Target, a ketosteroid isomerase from Bacteroidota: MKSNIETIKELYQDFSKGDTNAIKEKFAPDIEWIQMKGFPNGGHHIGFDAILKNVFQNFGDNWTSWAATIDEYVDAGESVFAIGRYKGTYAKTGKSMTSDFAHRYVLKNGKITKFTQYTDTKLVAEVME

Starting antibody Fv: VH: QVQLVQSGAEVKKPGSSVKVSCKASGGTLSMNLVSWVRQAPGQGLEYLGWILPSKGVTKYNEKFKGRVTITADKSTSTAYMELSSLRSEDTAVYYCARSLILFLSYNAFDYWGQGTMVTVSS VL: DVVMTQSPLSLPVTLGQPASISCRSSQSLDDDDGFTYLYWFQQRPGQSPRRLIYKVSNRDSGVPDRFSGSGSGTDFTLKISRVEAEDVGVYYCMQDLDLRATFGQGTKLEIK

In silico complex, binder last:
């Protein structure tokens, strides 16, 4: 049986490949995905279809470049934290930013039930104007 | 499965313009950055520019200095490339290619169209 | 513009033998986001280019494991551990550091 931290490492590989079926398989049906208030796609998104449309596609719709680099994984039992850095160029303004982040994943029975993004939203918001 | 289908071959005279279309099927073009690349006969690949169809943002290769215009129609999932003031050295196969951003990173040119031959001759 | 230089430009290989293609860039392709924006494409005769390797060393789905990419900074290599007849074609390296893609000249791989 895979550990929670192994599941999250695989999730980031699935994102890198663009393997949406593999990503969906790691999600609980009622997964809650929380983008930090003040981020362009900020708010709560429930279930894979909403997350794909409102979070994942939002990056493709609004950014001409985007990178989320994972520096460290922290095993916190039922939670896994991924600590890293964003870098991106906002499409409408052509402005670029970097911002540190923490991603918290909560898992039950090997499925992700909740995601929470923590980041410096001021650095992100400044490139949108 | 995403496919990019381009318009058919064209024969053009010097000084005229050509407009090539690239239609996405099996997916949504609005998630994607669409780039245009050309290949003259027996030659390598040359970048022309890109569009982000969701916002209409474009960037062009400065070599073409206003001769290239890239547009998109979100309702039909179609991108267009127009090259004006055609010269014989513009004879090439023109490709569209998609780039993808999902959550973690940008990834270039994961799907290519079949190519459109444009021949410029007097 | 970032200049991409491939060598060799012509690569005749005996079936079943290894092949190696070098690609050098005029500036580092390592970005401060932690990624390196170097890509490899295969173009079989009469076909559109197909991406083989993204970001230096990551094989695309459906690409045989006999293909591998390596390198960093300005120096990159594509290797084919065992050339097969279907590998005939032209191979291009490409950089896309600032959404201003430039390609190497291409390496034509042929079976001796």

The site includes an aromatic pocket lined by target Phe15, Trp33, Phe56 and Phe59, beside a stretch running from a helix end at Gly60–Asn62 into a strand at Thr64–Thr69. Antibody residues are labelled heavy or light, all others are the target's, and numbering is sequential along each chain.

All structures and binding effects here are computed predictions, not laboratory measurements. Each step edits the reference, the best design so far.

## Step 1

Q: Would you expect heavy S54N/light F35V to loosen the antibody's hold?

A: Yes, the predicted hold loosens greatly. Heavy Ser54 in CDR-H2 hydrogen-bonds to the Asp61 backbone, and light Phe35 in CDR-L1 rests against Ala67. The variant cannot be placed reliably, so its contacts offer no explanation.

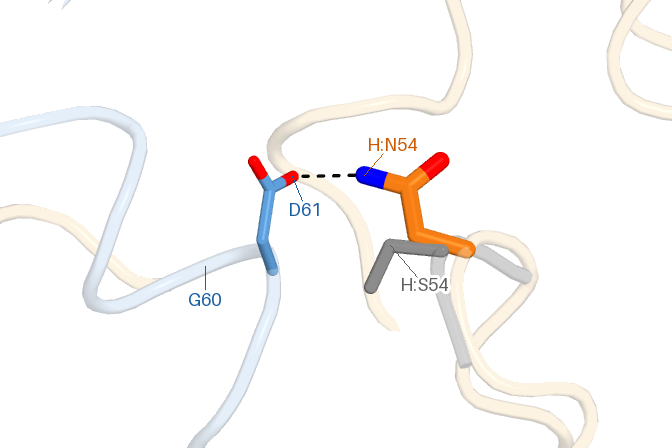
Heavy S54N near target Gly60 and Asp61, with the old side chain gray, the new one orange and target residues blue. Each close-up shows one of several predicted models, with close polar atoms joined by dashes; the text follows the consensus of the predictions, so the two can differ.

## Step 2

Q: True or false: heavy L52H/F103Y binds less tightly than the reference.

A: False; predicted binding is much tighter, and this becomes the reference. In CDR-H2, heavy His52 replaces a glancing leucine and hydrogen-bonds to the Gly60 and Trp63 backbones. In CDR-H3, heavy Tyr103 stays in the aromatic pocket and adds a hydrogen bond to Gln35. Both plausibly satisfy polar groups that their nonpolar predecessors cannot, though their contributions are not separated.

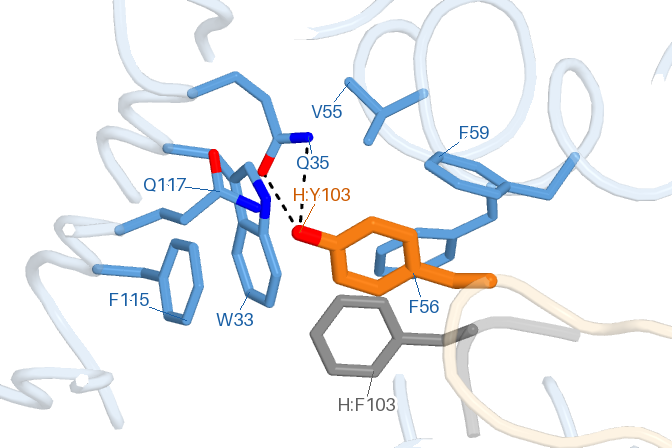
Heavy F103Y among target Trp33, Gln35, Phe56 and Phe59.

## Step 3

Q: For binding, is heavy T28Q/light G34P an upgrade or a downgrade?

A: A predicted downgrade. Heavy position 28 in CDR-H1 loses its backbone hydrogen bond to Gln57. Light Pro34 gains contact with Ala67–Thr69, but neighbouring light Asp33 loses its bond to Thr69, perhaps because proline restricts the loop.

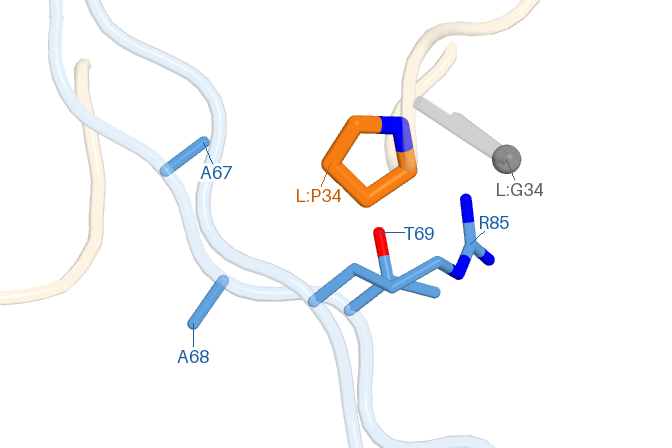
Light G34P beside target Ala67, Ala68 and Thr69.

## Step 4

Q: Would you expect heavy L33R/K55R to loosen the hold?

A: Yes, the modelled hold loosens. Heavy Leu33 in CDR-H1 sits against Thr64, which arginine only grazes. Heavy Arg55 in CDR-H2 keeps lysine's hydrogen bond to Asn62 and adds one to the Asp61 backbone, so the lost leucine contact seems the likelier cause.

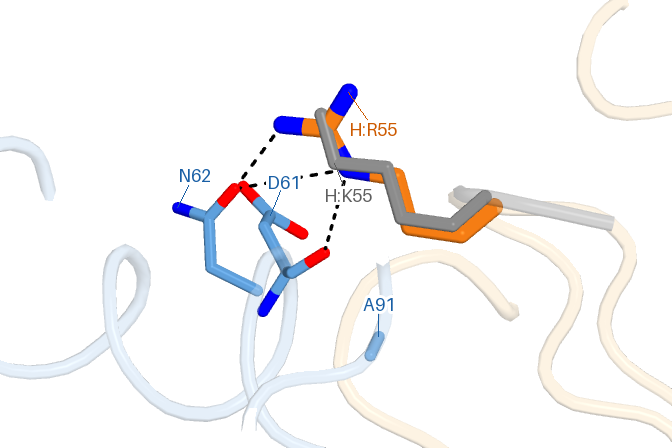
Heavy K55R near target Asp61, Asn62 and Ala91.

## Step 5

Q: True or false: heavy H52L/light L99Q binds less tightly than the reference.

A: False; predicted binding is roughly equal, and the reference stays. Heavy Leu52 gives up histidine's two hydrogen bonds, while light Gln99 in CDR-L3 turns a nonpolar contact with Thr64 into a bond to its backbone. The loss and gain may cancel.

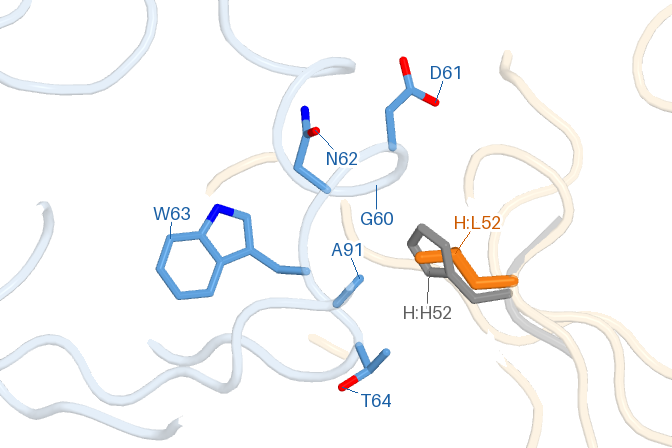
Heavy H52L beside target Gly60, Trp63 and Thr64.

## Step 6

Q: Is heavy H52Y/K55I an upgrade or a downgrade for binding?

A: A large predicted downgrade. Heavy Tyr52 bonds to the backbone from Gly60 through Trp63, but heavy Ile55 cannot keep the Asn62 bond, and heavy Trp50 loses Thr64. The bulkier ring may disturb its neighbours, or isoleucine may suit this polar edge poorly.

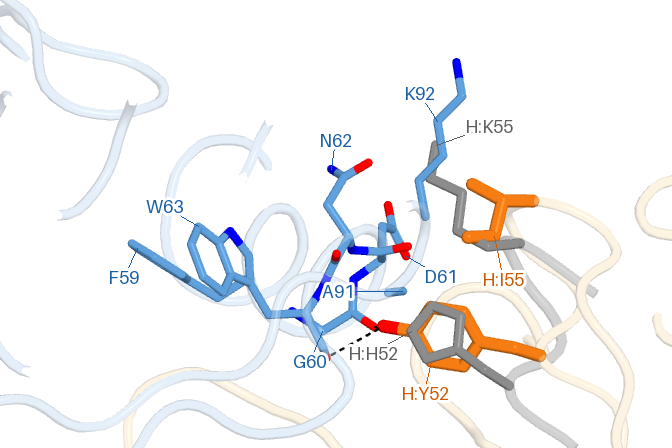
Heavy H52Y/K55I near target Gly60–Trp63, Ala91 and Lys92.

## Step 7

Q: Would you expect heavy N32S/light L99Q to loosen the hold?

A: No, the predicted hold tightens, and both edits join the reference. Light Gln99 again bonds to the Thr64 backbone, now with heavy His52 present. Heavy Ser32 in CDR-H1 only skims Gly60, as asparagine does, but adjacent heavy Met31 gains contact with Gly60 and a backbone bond to Asp61. Either edit could contribute.

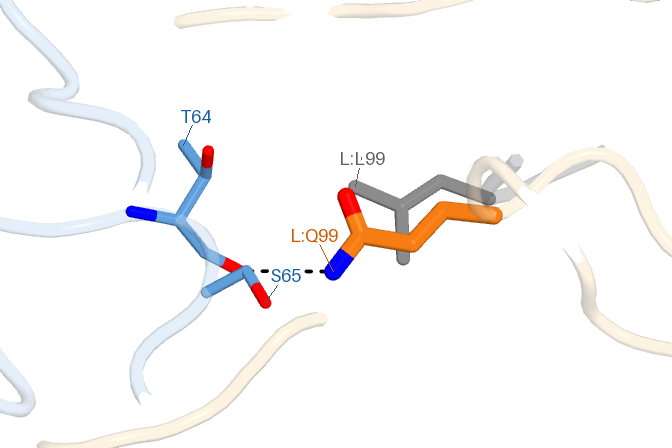
Light L99Q beside target Thr64 and Ser65.

## Step 8

Q: True or false: heavy L102W/S105D binds less tightly than the reference.

A: True, computed binding is weaker. In CDR-H3, heavy Trp102 reaches beyond leucine's contacts to target Ile23 and Leu52. Heavy Asp105 bonds to Ser16 but loses serine's backbone pairing with Trp66. The extra contacts may not repay the cost of fitting bulk and charge here.

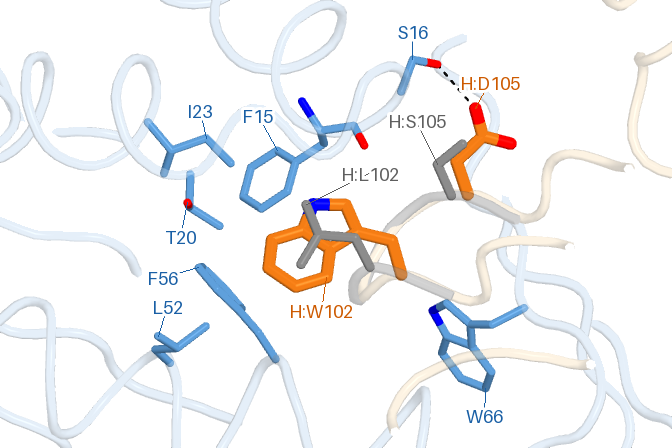
Heavy L102W/S105D among target Phe15, Ser16, Ile23 and Trp66.

## Step 9

Q: For binding, is heavy K55R/light N58D an upgrade or a downgrade?

A: A predicted upgrade, and the new reference. Heavy Arg55 lies against Asn62 and Ala91 without lysine's hydrogen bond, while light position 58 in CDR-L2 has no lasting target contact before or after. Elsewhere, heavy Met31, Val57 and Ile101 gain Phe56, Thr64 and Trp66, respectively. The edited residues' own contacts do not explain the improvement.

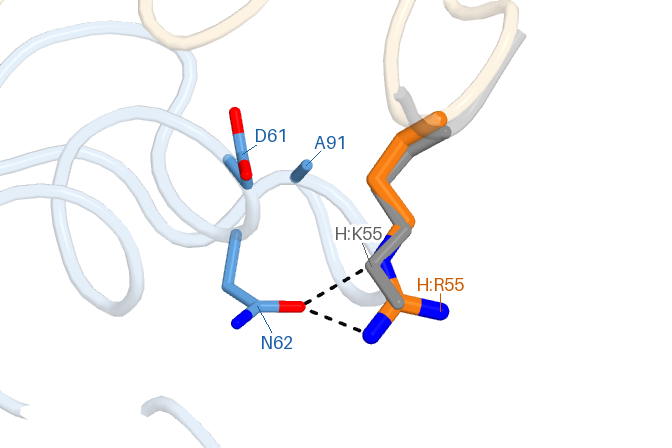
Heavy K55R beside target Asp61, Asn62 and Ala91.

## Step 10

Q: Would you expect heavy L104P/light Q99L to loosen the hold?

A: Yes, the modelled hold loosens sharply. Heavy Pro104 in CDR-H3 keeps the backbone pairing with Ala68 but no longer reaches Tyr12, and light Leu99 forfeits the Thr64 hydrogen bond. Both losses may matter, as may proline's rigidity.

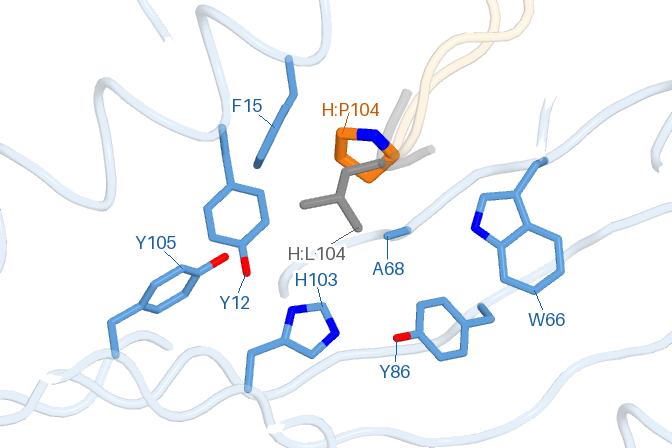
Heavy L104P among target Tyr12, Phe15 and Ala68.

## Step 11

Q: True or false: heavy H52N/R55H binds less tightly than the reference.

A: True, predicted binding is far weaker. Heavy Asn52 loses the bonds to Gly60 and Trp63, suggesting that polarity without enough reach is insufficient. Heavy His55 trades Asn62 contact for a bond to the Asp61 backbone, and heavy Val57 loses Thr64 and Ala91.

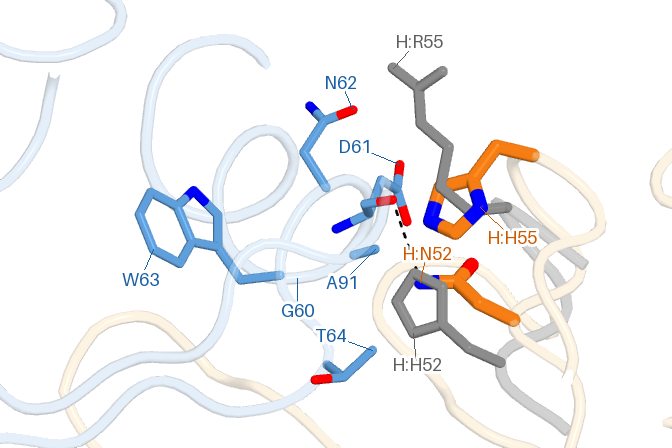
Heavy H52N/R55H near target Gly60–Thr64 and Ala91.

## Step 12

Q: Is heavy H52L/R55Q an upgrade or a downgrade for binding?

A: A steep predicted downgrade. Heavy Leu52 again cannot bond to the target backbone. Heavy Gln55 exchanges arginine's packing for hydrogen bonds to Asp61, Asn62 and Lys92, which apparently do not compensate. This fits the idea that light L99Q masks the cost of losing histidine in step 5.

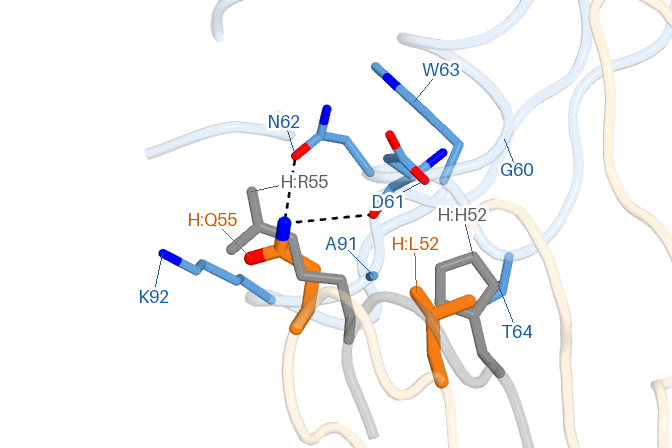
Heavy H52L/R55Q near target Gly60–Thr64 and Lys92.

## Step 13

Q: Would you expect heavy I101Y/S105E to loosen the hold?

A: Yes, the computed hold is much looser. In the reference's CDR-H3, heavy Ile101 fits against Gly60 and Thr64–Trp66, and heavy Ser105 against Phe15 and Ser16. Larger side chains may crowd the loop, but no dependable placement of the variant is available to confirm this.

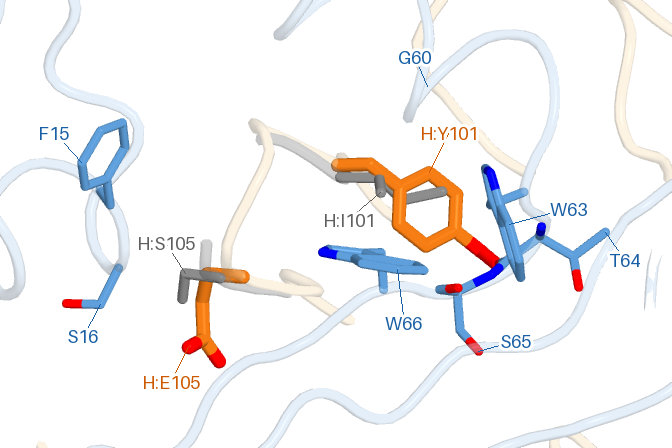
Heavy I101Y/S105E with target Phe15, Ser16, Thr64 and Trp66.

## Step 14

Q: True or false: light Y37K/Y54F binds less tightly than the reference.

A: True, it is predicted to bind less tightly. Light Lys37 in CDR-L1 loses tyrosine's faint contact with Lys87, possibly through repulsion between like charges. In the framework, light Phe54 lacks the hydroxyl and shifts from Ser16 to Lys17.

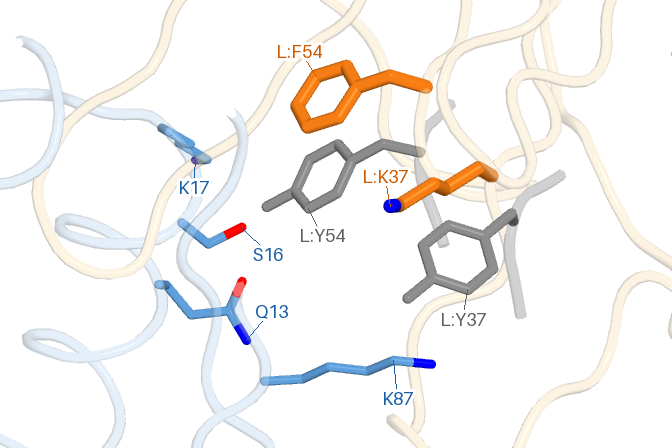
Light Y37K/Y54F with target Ser16, Lys17 and Lys87.

## Step 15

Q: For binding, is heavy I101L/Y103H an upgrade or a downgrade?

A: A major predicted downgrade. Heavy His103 loses tyrosine's hydrogen bonds to Gln35, Tyr86 and Gln117, along with contact with Trp33, Val55 and Trp66. The smaller ring probably underfills the pocket. Heavy Leu101, branched differently from isoleucine, also loses Ser65 and Trp66.

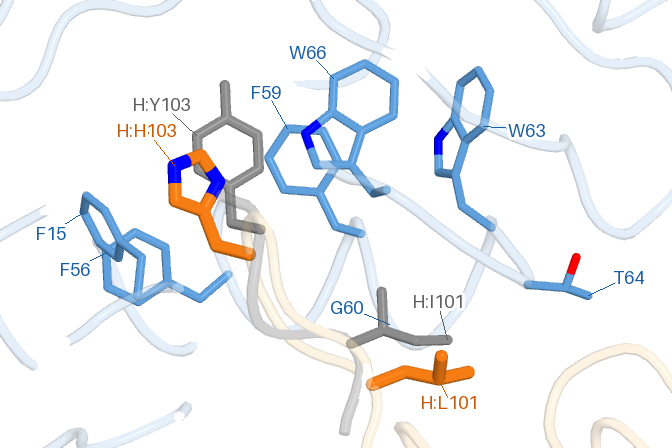
Heavy I101L/Y103H among target Phe15, Phe56, Phe59 and Trp66.

## Step 16

Q: Would you expect heavy H52K/R55K to loosen the hold?

A: Yes, the predicted hold loosens. Heavy Lys52 preserves the bonds to Gly60 and Trp63 but not histidine's packing against Trp63 and Thr64, so the ring's shape may matter too. Heavy Lys55 regains the Asn62 bond but undoes part of step 9.

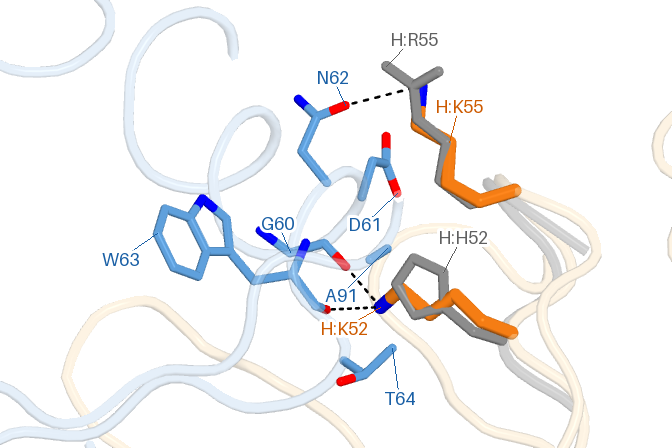
Heavy H52K/R55K beside target Gly60–Thr64 and Ala91.

## Step 17

Q: True or false: heavy L102H/Y106K binds less tightly than the reference.

A: True, modelled binding is far weaker. Heavy His102 loses Thr20 and sets a polar ring against Phe15 and Phe56. Heavy Lys106 meets Ser65, whereas tyrosine brushes Thr64, Trp66 and Ala67. Heavy Ile101 and Tyr103 both lose packing against Trp66, suggesting that CDR-H3 sits less snugly.

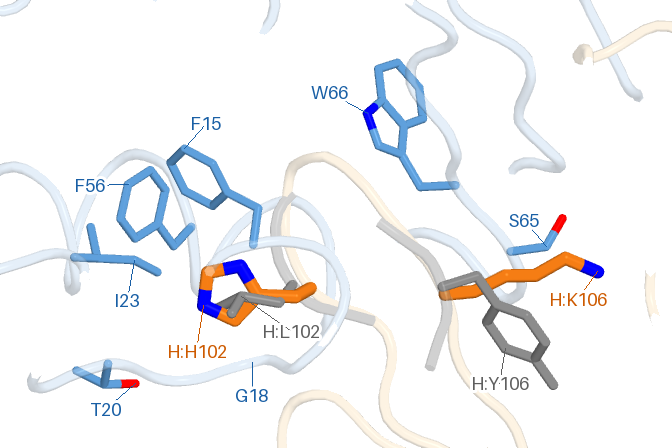
Heavy L102H/Y106K with target Phe15, Thr20, Phe56 and Ser65.

## What the predictions favor

The best design comes from step 9 and carries heavy N32S/L52H/K55R/F103Y and light N58D/L99Q. Its predicted binding is far better than the start's, with a confidently modelled interface.

Final design: VH: QVQLVQSGAEVKKPGSSVKVSCKASGGTLSMSLVSWVRQAPGQGLEYLGWIHPSRGVTKYNEKFKGRVTITADKSTSTAYMELSSLRSEDTAVYYCARSLILYLSYNAFDYWGQGTMVTVSS VL: DVVMTQSPLSLPVTLGQPASISCRSSQSLDDDDGFTYLYWFQQRPGQSPRRLIYKVSDRDSGVPDRFSGSGSGTDFTLKISRVEAEDVGVYYCMQDLDQRATFGQGTKLEIK

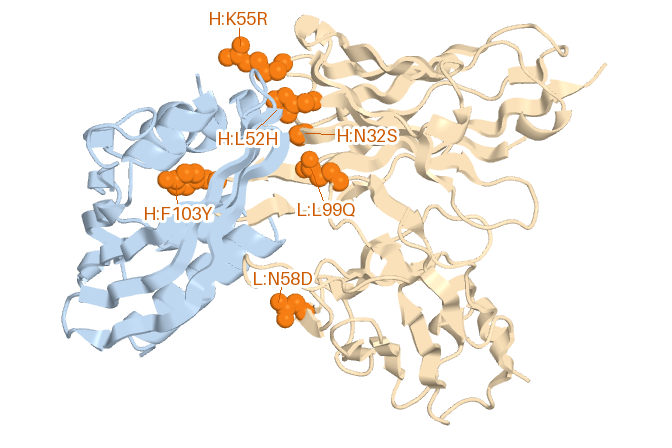
The final complex, with the target pale blue, the antibody pale orange and side chains that differ from the start as orange spheres.

The predictions favor a hydrophobic CDR-H3 centred on heavy Tyr103, whose ring fills the pocket while its hydroxyl finds polar partners. Heavy Ile101, Leu102 and Leu104 flank it, with a small serine at heavy 105 and backbone bonds to target Trp66 and Ala68.

Beside the pocket, they favor side chains that bond to the target backbone: heavy His52 at Gly60 and Trp63, and light Gln99 at Thr64. Heavy Arg55 lies over Asn62 and Ala91, while light Asp31 and Asp33, never edited, form salt bridges with Lys87.

Because edits come in pairs, individual blame is uncertain. Still, the predictions discourage added bulk or charge in CDR-H3, a smaller ring at heavy 103, proline at heavy 104 or light 34, and replacing heavy His52. New hydrogen bonds appear to help only when the surrounding fit largely survives.